Q: What is the target, and where does the binder sit on it?

A: The target is chemical-damaging agent resistance protein C, or a domain of it. The site is mostly loops, with parts of a helix and strands, and mixes hydrophobic, polar and charged residues.

Q: The target sequence is: MSINLSKGERINLSKEAPSLKNAGIGLGWDINVTDTGSAFDLDASIFMLGANGKIPNEKYFVFYNNSQSPDGSVKHEGDSRTGEGIGDDETIQVDLSKVDASVQEIVFVVTIHEAEQRKQNFGQVRNSFIRIYDNTTEKQIAKYELDEDASAETAIEFGKLYRKDGEWRFQAVGAGYKSGLQSFVDQYAA

The starting minibinder, 66 residues long, is: SRPAVLILFIEISERQRKNEITYEEAIRMLDEFFVESGPDTPEFVASYTAARDIVLEAFAKKEAAQ

The predicted pose of the binder on its target:
């Protein structure tokens, strides 16, 4: 029943999960602690974009210290609420019915804190994934496993939700960047 | 500028998570940034106000959880 997404692939949620109202986004990764000289700090962040491709204001940048969007649709929960052995490292809830009409895209990014100073990049991170599930039933709808070597990149856009013709869609993205969270701030907040 | 406001907010948040900044210090950083930049547009003022509100709420939540 779950769809395995390749990089760039898109699905229409109205077709694949017609009863979906409250979506769960699970983000995961593995870090080999014994191979690193410094601790890794990975954070998930969400940019909620209007038609101009920008956040309407700073409240539409959702992360651990601003954990709920102004319209109440996006909630950054932090700790995994599924699986104990191989589960999500971070989870985000999206109530699609509450997303403000002006918001056209919801972008999920993961960044490595102080990556340049610590000489860290996504080439040192294994088994990264983004999955979308029905939060009510806990049934997984789709999963994208990032399987590329990102040895120069310190920030990755894992995937996004977006509207097209009044219907929500999900896209596996996997686009990496070298300048960490700054890359997304320049793109989505300028 | 708006990118600079967001970057400052992110920096404050990181220091708060590490217990390396107090509420008073965080508000001082935001207020000093606002004074140095000056209100040059209603958009900048709105951006600064949103960031300040989020910082206030974040510190209040952290205090309540302790």
């Amino acid at each position: 029943m779950s769809i395995n997404l390749s990089k760039g692939e898109r699905i229409n949620l109205s077709k694949e999960a017609p009863s979906l109202k409250n979506a769960g986004i699970g983000l995961g990764w593995d870090i080999n602690v014994t191979d690193t000289g410094s601790a890794f700090d990975l954070d998930a962040s969400i940019f909620m974009l209007g038609a101009n491709g920008k956040i309407p204001n700073e409240k539409y940048f959702v992360f651990y210290n601003n954990s709920q969007s102004p319209d109440g649709s996006v909630k950054h929960e932090g700790d995994s609420r599924t699986g104990e052995g191989i589960g999500d490292d971070e989870t985000i809830q999206v109530d699609l019915s509450k997303v403000d009409a002006s918001v056209q895209e919801i972008v999920f990014v993961v960044t490595i804190h102080e990556a340049e100073q610590r000489k860290q990049n996504f080439g040192q991170v294994r088994n990264s994934f983004i999955r979308i599930y029905d939060n009510t039933t806990e049934k997984q709808i789709a999963k994208y496993e990032l399987d590329e070597d990102a040895s120069a990149e310190t920030a990755i856009e894992f995937g996004k939700l977006y509207r097209k013709d009044g219907e929500w869609r999900f896209q596996a993205v996997g686009a990496g960047y070298k300048s960490g969270l700054q890359s997304f701030v320049d793109q989505y907040a300028a | 500028s708006r990118p600079a406001v967001l970057i400052l907010f992110i920096e404050i948040s990181e220091r708060q998570r590490k217990n390396e900044i107090t509420y008073e210090e965080a508000i001082r950083m935001l207020d000093e940034f606002f004074v140095e930049s000056g209100p040059d547009t209603p958009e900048f003022v709105a951006s600064y106000t949103a960031a300040r509100d989020i910082v206030l709420e974040a510190f209040a939540k952290k205090e309540a959880a302790q």

How do they meet?

A: The binder uses its first and third helices. All structures and binding effects here are computed predictions, not measurements. Each variant is compared with the parent sequence, the best design up to that point.

Q: What does E14K do in the binder's first helix?

A: It is expected to hurt. Glu14 hydrogen-bonds to target Tyr64 and rests against His113. Target Asp43 nearby might seem to invite a positive charge, but the lysine variant has no reliable pose, leaving the cause unclear.

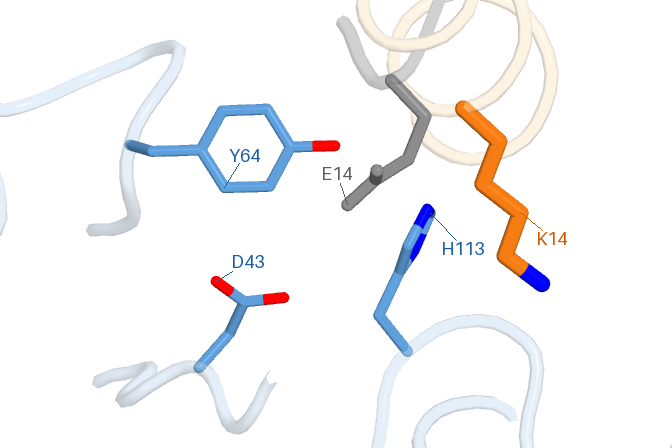
E14K, with the old side chain gray, the new one orange, and target Asp43, Tyr64 and His113 blue. Dashes in these pictures mark polar contacts in a single prediction; a bond that most other predictions lack is treated as absent in the text.

Q: And S47A, in the third helix?

A: Predicted binding is about the same, and the parent sequence stays. Serine's hydrogen bond to target Glu58 gives way to a glancing contact, suggesting that this bond contributes little.

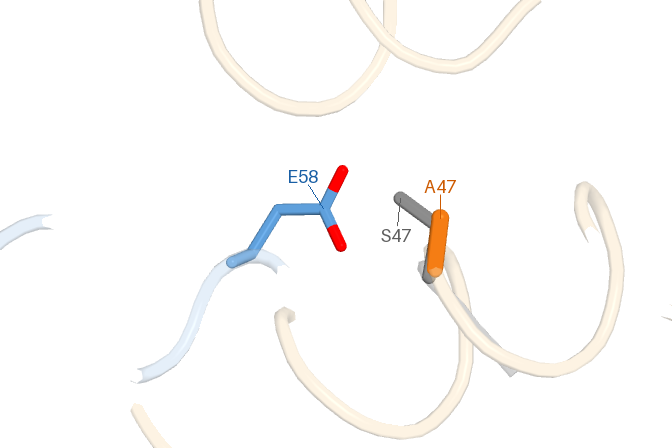
S47A beside target Glu58.

Q: What about S13A+K18D, in the first helix?

A: The pair is predicted to impair binding. Ser13 hydrogen-bonds to target Tyr64 and Asn65, while binder Lys18 bonds to target His113 and forms a salt bridge with Glu114. Aspartate might repel that glutamate, but the new pose is uncertain and neither substitution can be blamed alone.

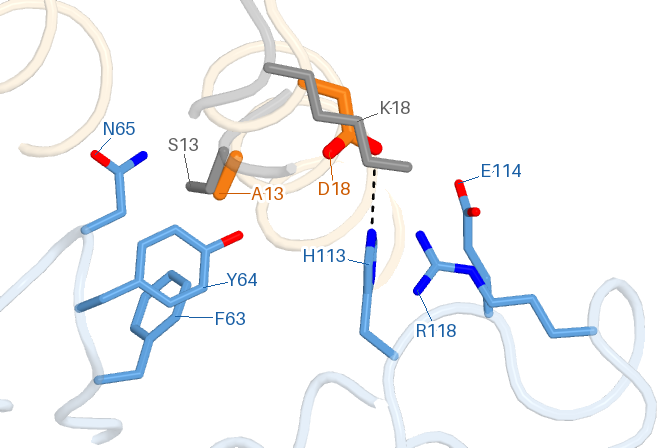
S13A+K18D near target Tyr64, Asn65, His113 and Glu114.

Q: How does L6F+Y23R fare?

A: The modelled interface improves greatly, and this becomes the parent sequence. In the first helix, Leu6 touches target Glu58, Phe61 and Val185; phenylalanine also reaches Phe47, Ile55 and Ala189. Binder position 23, in the second helix, has no lasting target contact before or after. Better filling of a hydrophobic pocket is a plausible reason, though this variant does not separate the substitutions.

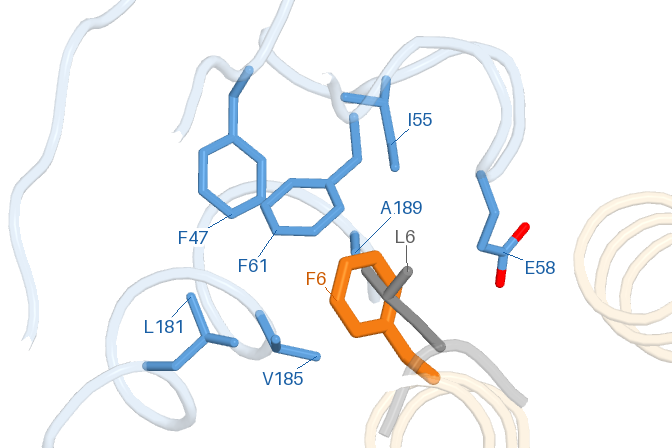
L6F among target Phe47, Ile55, Phe61, Val185 and Ala189.

Q: What happens with R17L, in the first helix?

A: Predicted binding is weaker. Arg17 lies against target Tyr64 and forms a salt bridge with Asp43. Leucine keeps the tyrosine contact but cannot pair with the acid, which probably explains the loss.

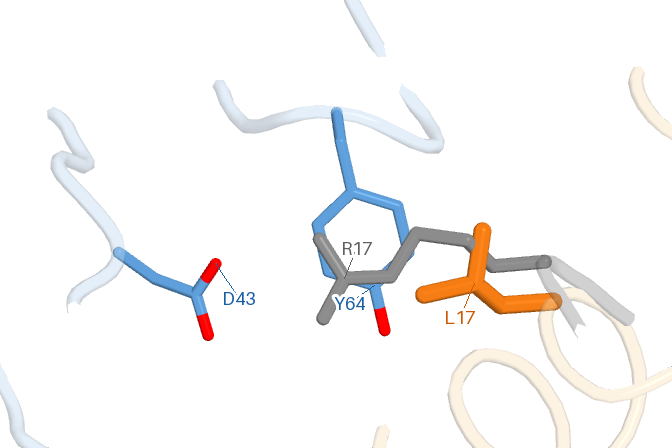
R17L beside target Asp43 and Tyr64.

Q: And A46S, in the third helix?

A: It is expected to help, and joins the parent sequence. Alanine has no steady partner on the target, whereas serine hydrogen-bonds to target Asn57. A small hydroxyl group seems well suited to this polar loop.

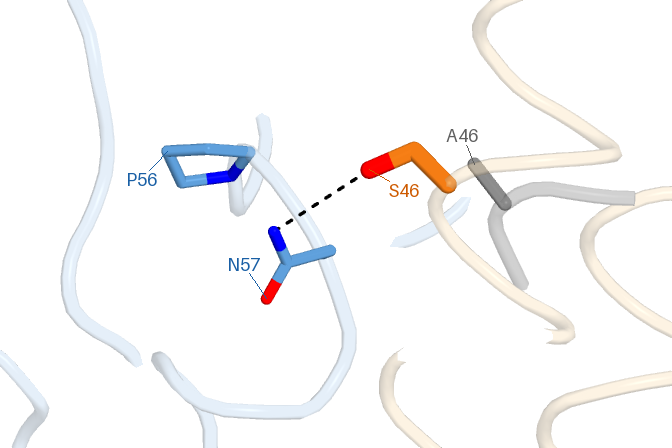
A46S near target Pro56 and Asn57.

Q: What does R17V do?

A: The modelled interface deteriorates sharply. Valine still touches target Tyr64 but loses the Asp43 salt bridge. Binder Ser13 and Glu14 also lose contacts with that tyrosine. Valine's poor fit in helices may add to the cost.

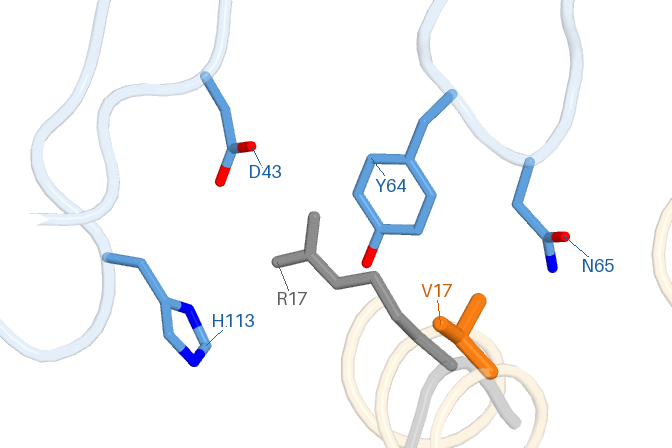
R17V with target Asp43, Tyr64, Asn65 and His113.

Q: What about F6E+I54A?

A: Predicted binding is far weaker, with no dependable pose. In the parent sequence, Phe6 fills the hydrophobic pocket, and Ile54 in the third helix meets target Glu58, Lys59 and Asn66. Burying a charge and shortening the isoleucine could both be costly, but their shares are unknown.

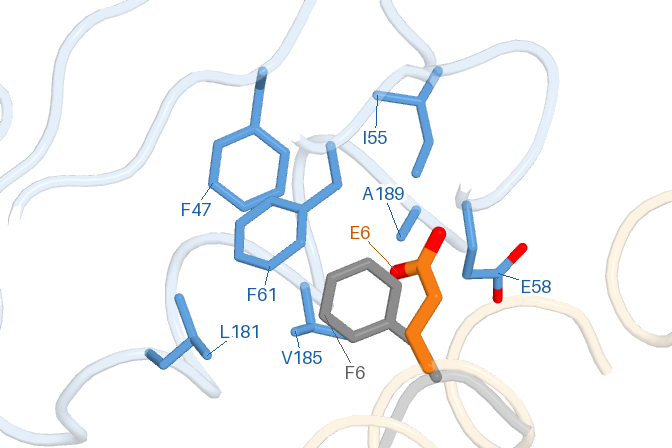
F6E laid onto the parent sequence's pose, among target Phe47, Ile55, Glu58 and Phe61.

Q: And F6I alone?

A: It is expected to hurt considerably. Isoleucine keeps target Glu58, Phe61 and Val185 but misses Phe47, Ile55 and Ala189, much as leucine does. Binder Ser46 also loses its hydrogen bond. With Arg23 still in the binder, this points to phenylalanine as the likely source of the earlier gain.

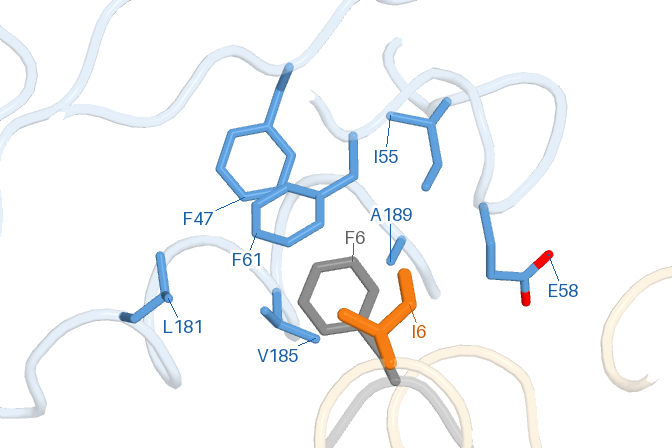
F6I among target Phe47, Ile55, Phe61, Val185 and Ala189.

Q: How does F6W+E14Y compare?

A: It is predicted to impair binding severely. Tryptophan keeps most of the pocket contacts but loses target Phe47. Tyr14 retains glutamate's contacts and adds a hydrogen bond to target Asp41, while binder Arg2, Pro3 and Ile7 each lose an interaction. The larger rings may shift the helix, though neither substitution is isolated.

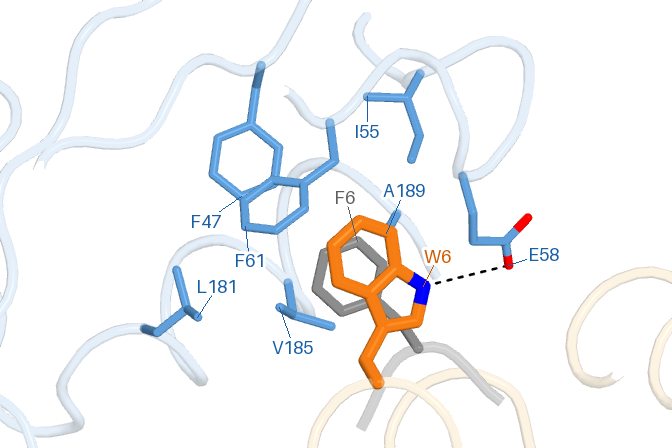
F6W among target Phe47, Ile55, Phe61, Val185 and Ala189.

Q: What about R17Y?

A: The modelled interface deteriorates. Like arginine, tyrosine lies against target Tyr64, but the Asp43 salt bridge disappears, along with hydrogen bonds from binder Ser13 and Glu14. An aromatic ring apparently cannot make up for them.

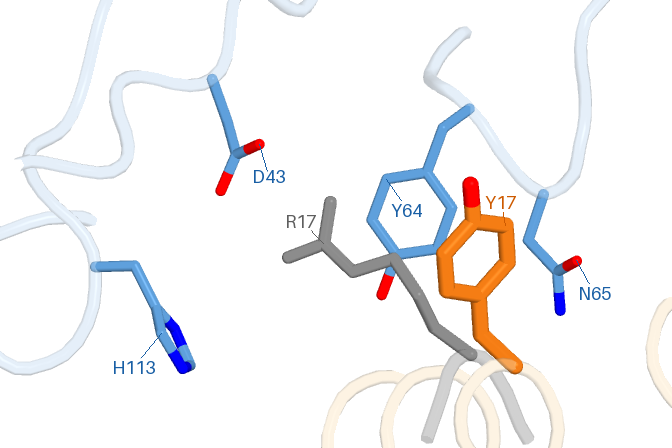
R17Y with target Asp43, Tyr64, Asn65 and His113.

Q: And S13L?

A: Predicted binding is weaker. Serine nestles against target Phe63, Tyr64 and Asn65, hydrogen-bonding to the last. Leucine loses that bond and the tyrosine contact, and binder Glu14 and Gln16 lose their bonds to the same loop. The space may be too tight for leucine.

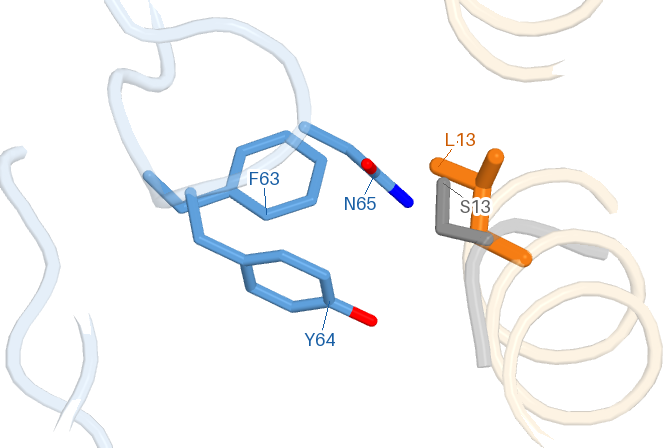
S13L against target Phe63, Tyr64 and Asn65.

Q: What does A50L do in the third helix?

A: It is expected to hurt a great deal. Alanine sits against target Asn57, Glu58 and Lys59, and leucine loses the Glu58 contact. The bond from binder Ser46 also goes, as does the salt bridge from binder Asp53 to target Lys59. The added bulk probably pushes the helix off this loop.

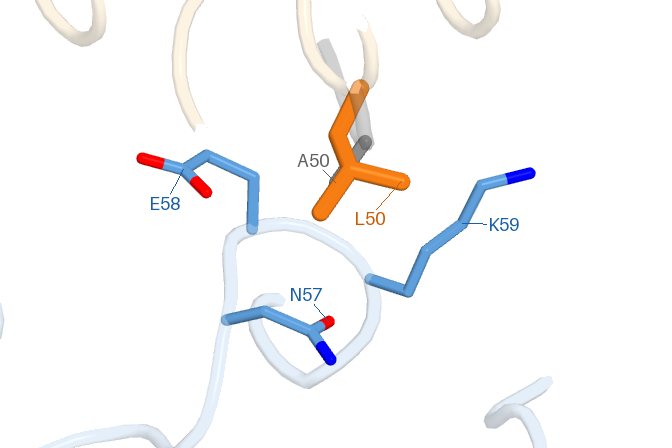
A50L against target Asn57, Glu58 and Lys59.

Q: How about V5L, in the first helix?

A: Predicted binding is stronger, so Leu5 enters the parent sequence. Both side chains only graze target Glu58, so the local contacts do not explain the gain. Elsewhere, binder Arg2 gains contact with target Ala190, and binder Ile54 and Ala58 reach target Asn65, while binder Ser13 lets go of it.

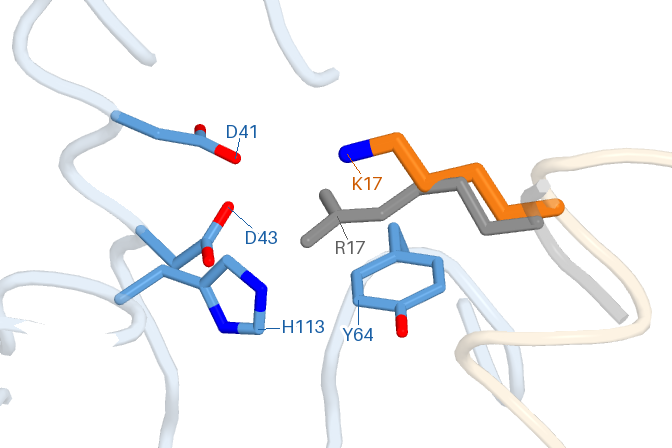
R17K with target Asp41, Asp43, Tyr64 and His113.

Q: And R17K, made on the preceding parent sequence, before V5L?

A: It is predicted to impair binding. Lysine keeps the positive charge and the contact with target Tyr64, yet forms no salt bridge with Asp43. Arginine's longer reach and forked tip seem to matter beyond its charge.

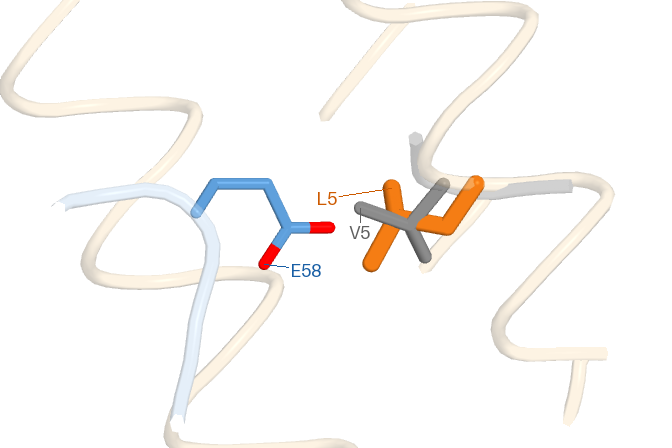
V5L beside target Glu58.

Q: With Leu5 in place, what does I54N do?

A: The modelled interface deteriorates markedly. Ile54 now spans target Glu58, Lys59, Phe63, Asn65 and Asn66, whereas asparagine only brushes the last two. Binder Arg2 gains a salt bridge with target Glu58 but loses its hydrogen bond to the Ile55 backbone. Broad nonpolar packing appears important here, despite the many polar neighbors.

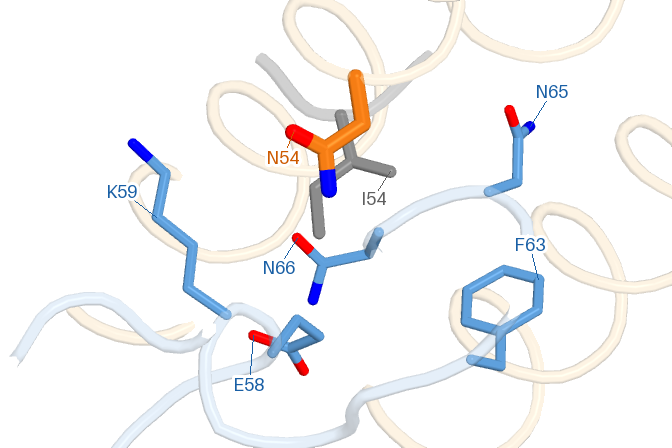
I54N among target Glu58, Lys59, Phe63, Asn65 and Asn66.

Q: And R17M?

A: It is expected to hurt. Methionine's flexible chain preserves the contact with target Tyr64, but it has no charge to pair with Asp43. Every replacement of binder Arg17 loses this salt bridge, making it the likely common cause.

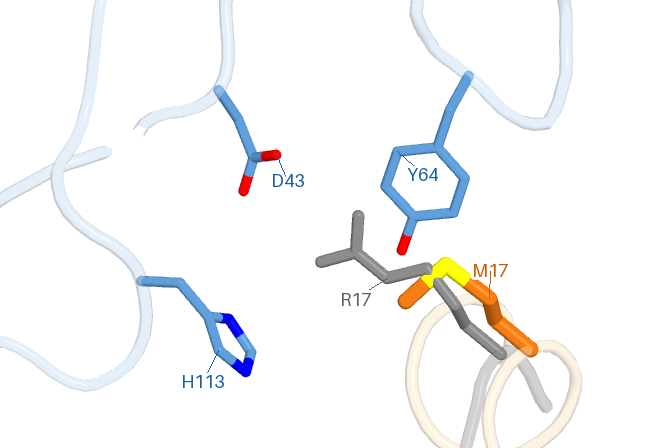
R17M with target Asp43, Tyr64 and His113.

Q: Which design comes out best overall?

A: The one carrying V5L+L6F+Y23R+A46S. Its predicted binding is far stronger than that of the starting design, and its interface is modelled with confidence.

Its sequence is: SRPALFILFIEISERQRKNEITREEAIRMLDEFFVESGPDTPEFVSSYTAARDIVLEAFAKKEAAQ

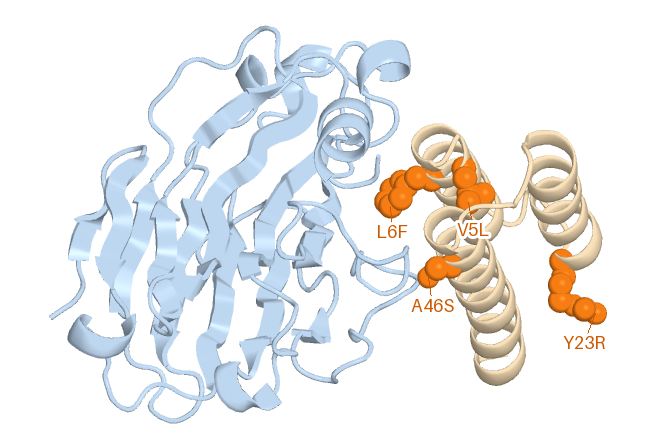
The final complex, with the target pale blue, the binder pale orange, and the side chains of V5L+L6F+Y23R+A46S as orange spheres.

Q: What does this target want from a binder?

A: On the binder's first helix, the predictions favor phenylalanine at position 6, reaching target Phe47, Ile55 and Ala189, and arginine at 17, pairing with target Asp43. They also prefer leucine to valine at 5, serine to leucine at 13, and glutamate to lysine at 14.

On the third helix, they favor serine at 46 to bond with target Asn57, a small alanine at 50, and a hydrophobic isoleucine at 54. Position 47 accepts serine or alanine.

They argue against smaller aliphatic side chains at binder position 6, bulk at 13 or 50, a short polar residue at 54, and replacing Arg17, even with lysine. Glutamate or tryptophan at 6 and aspartate at 18 also look risky, though each appears only alongside another substitution.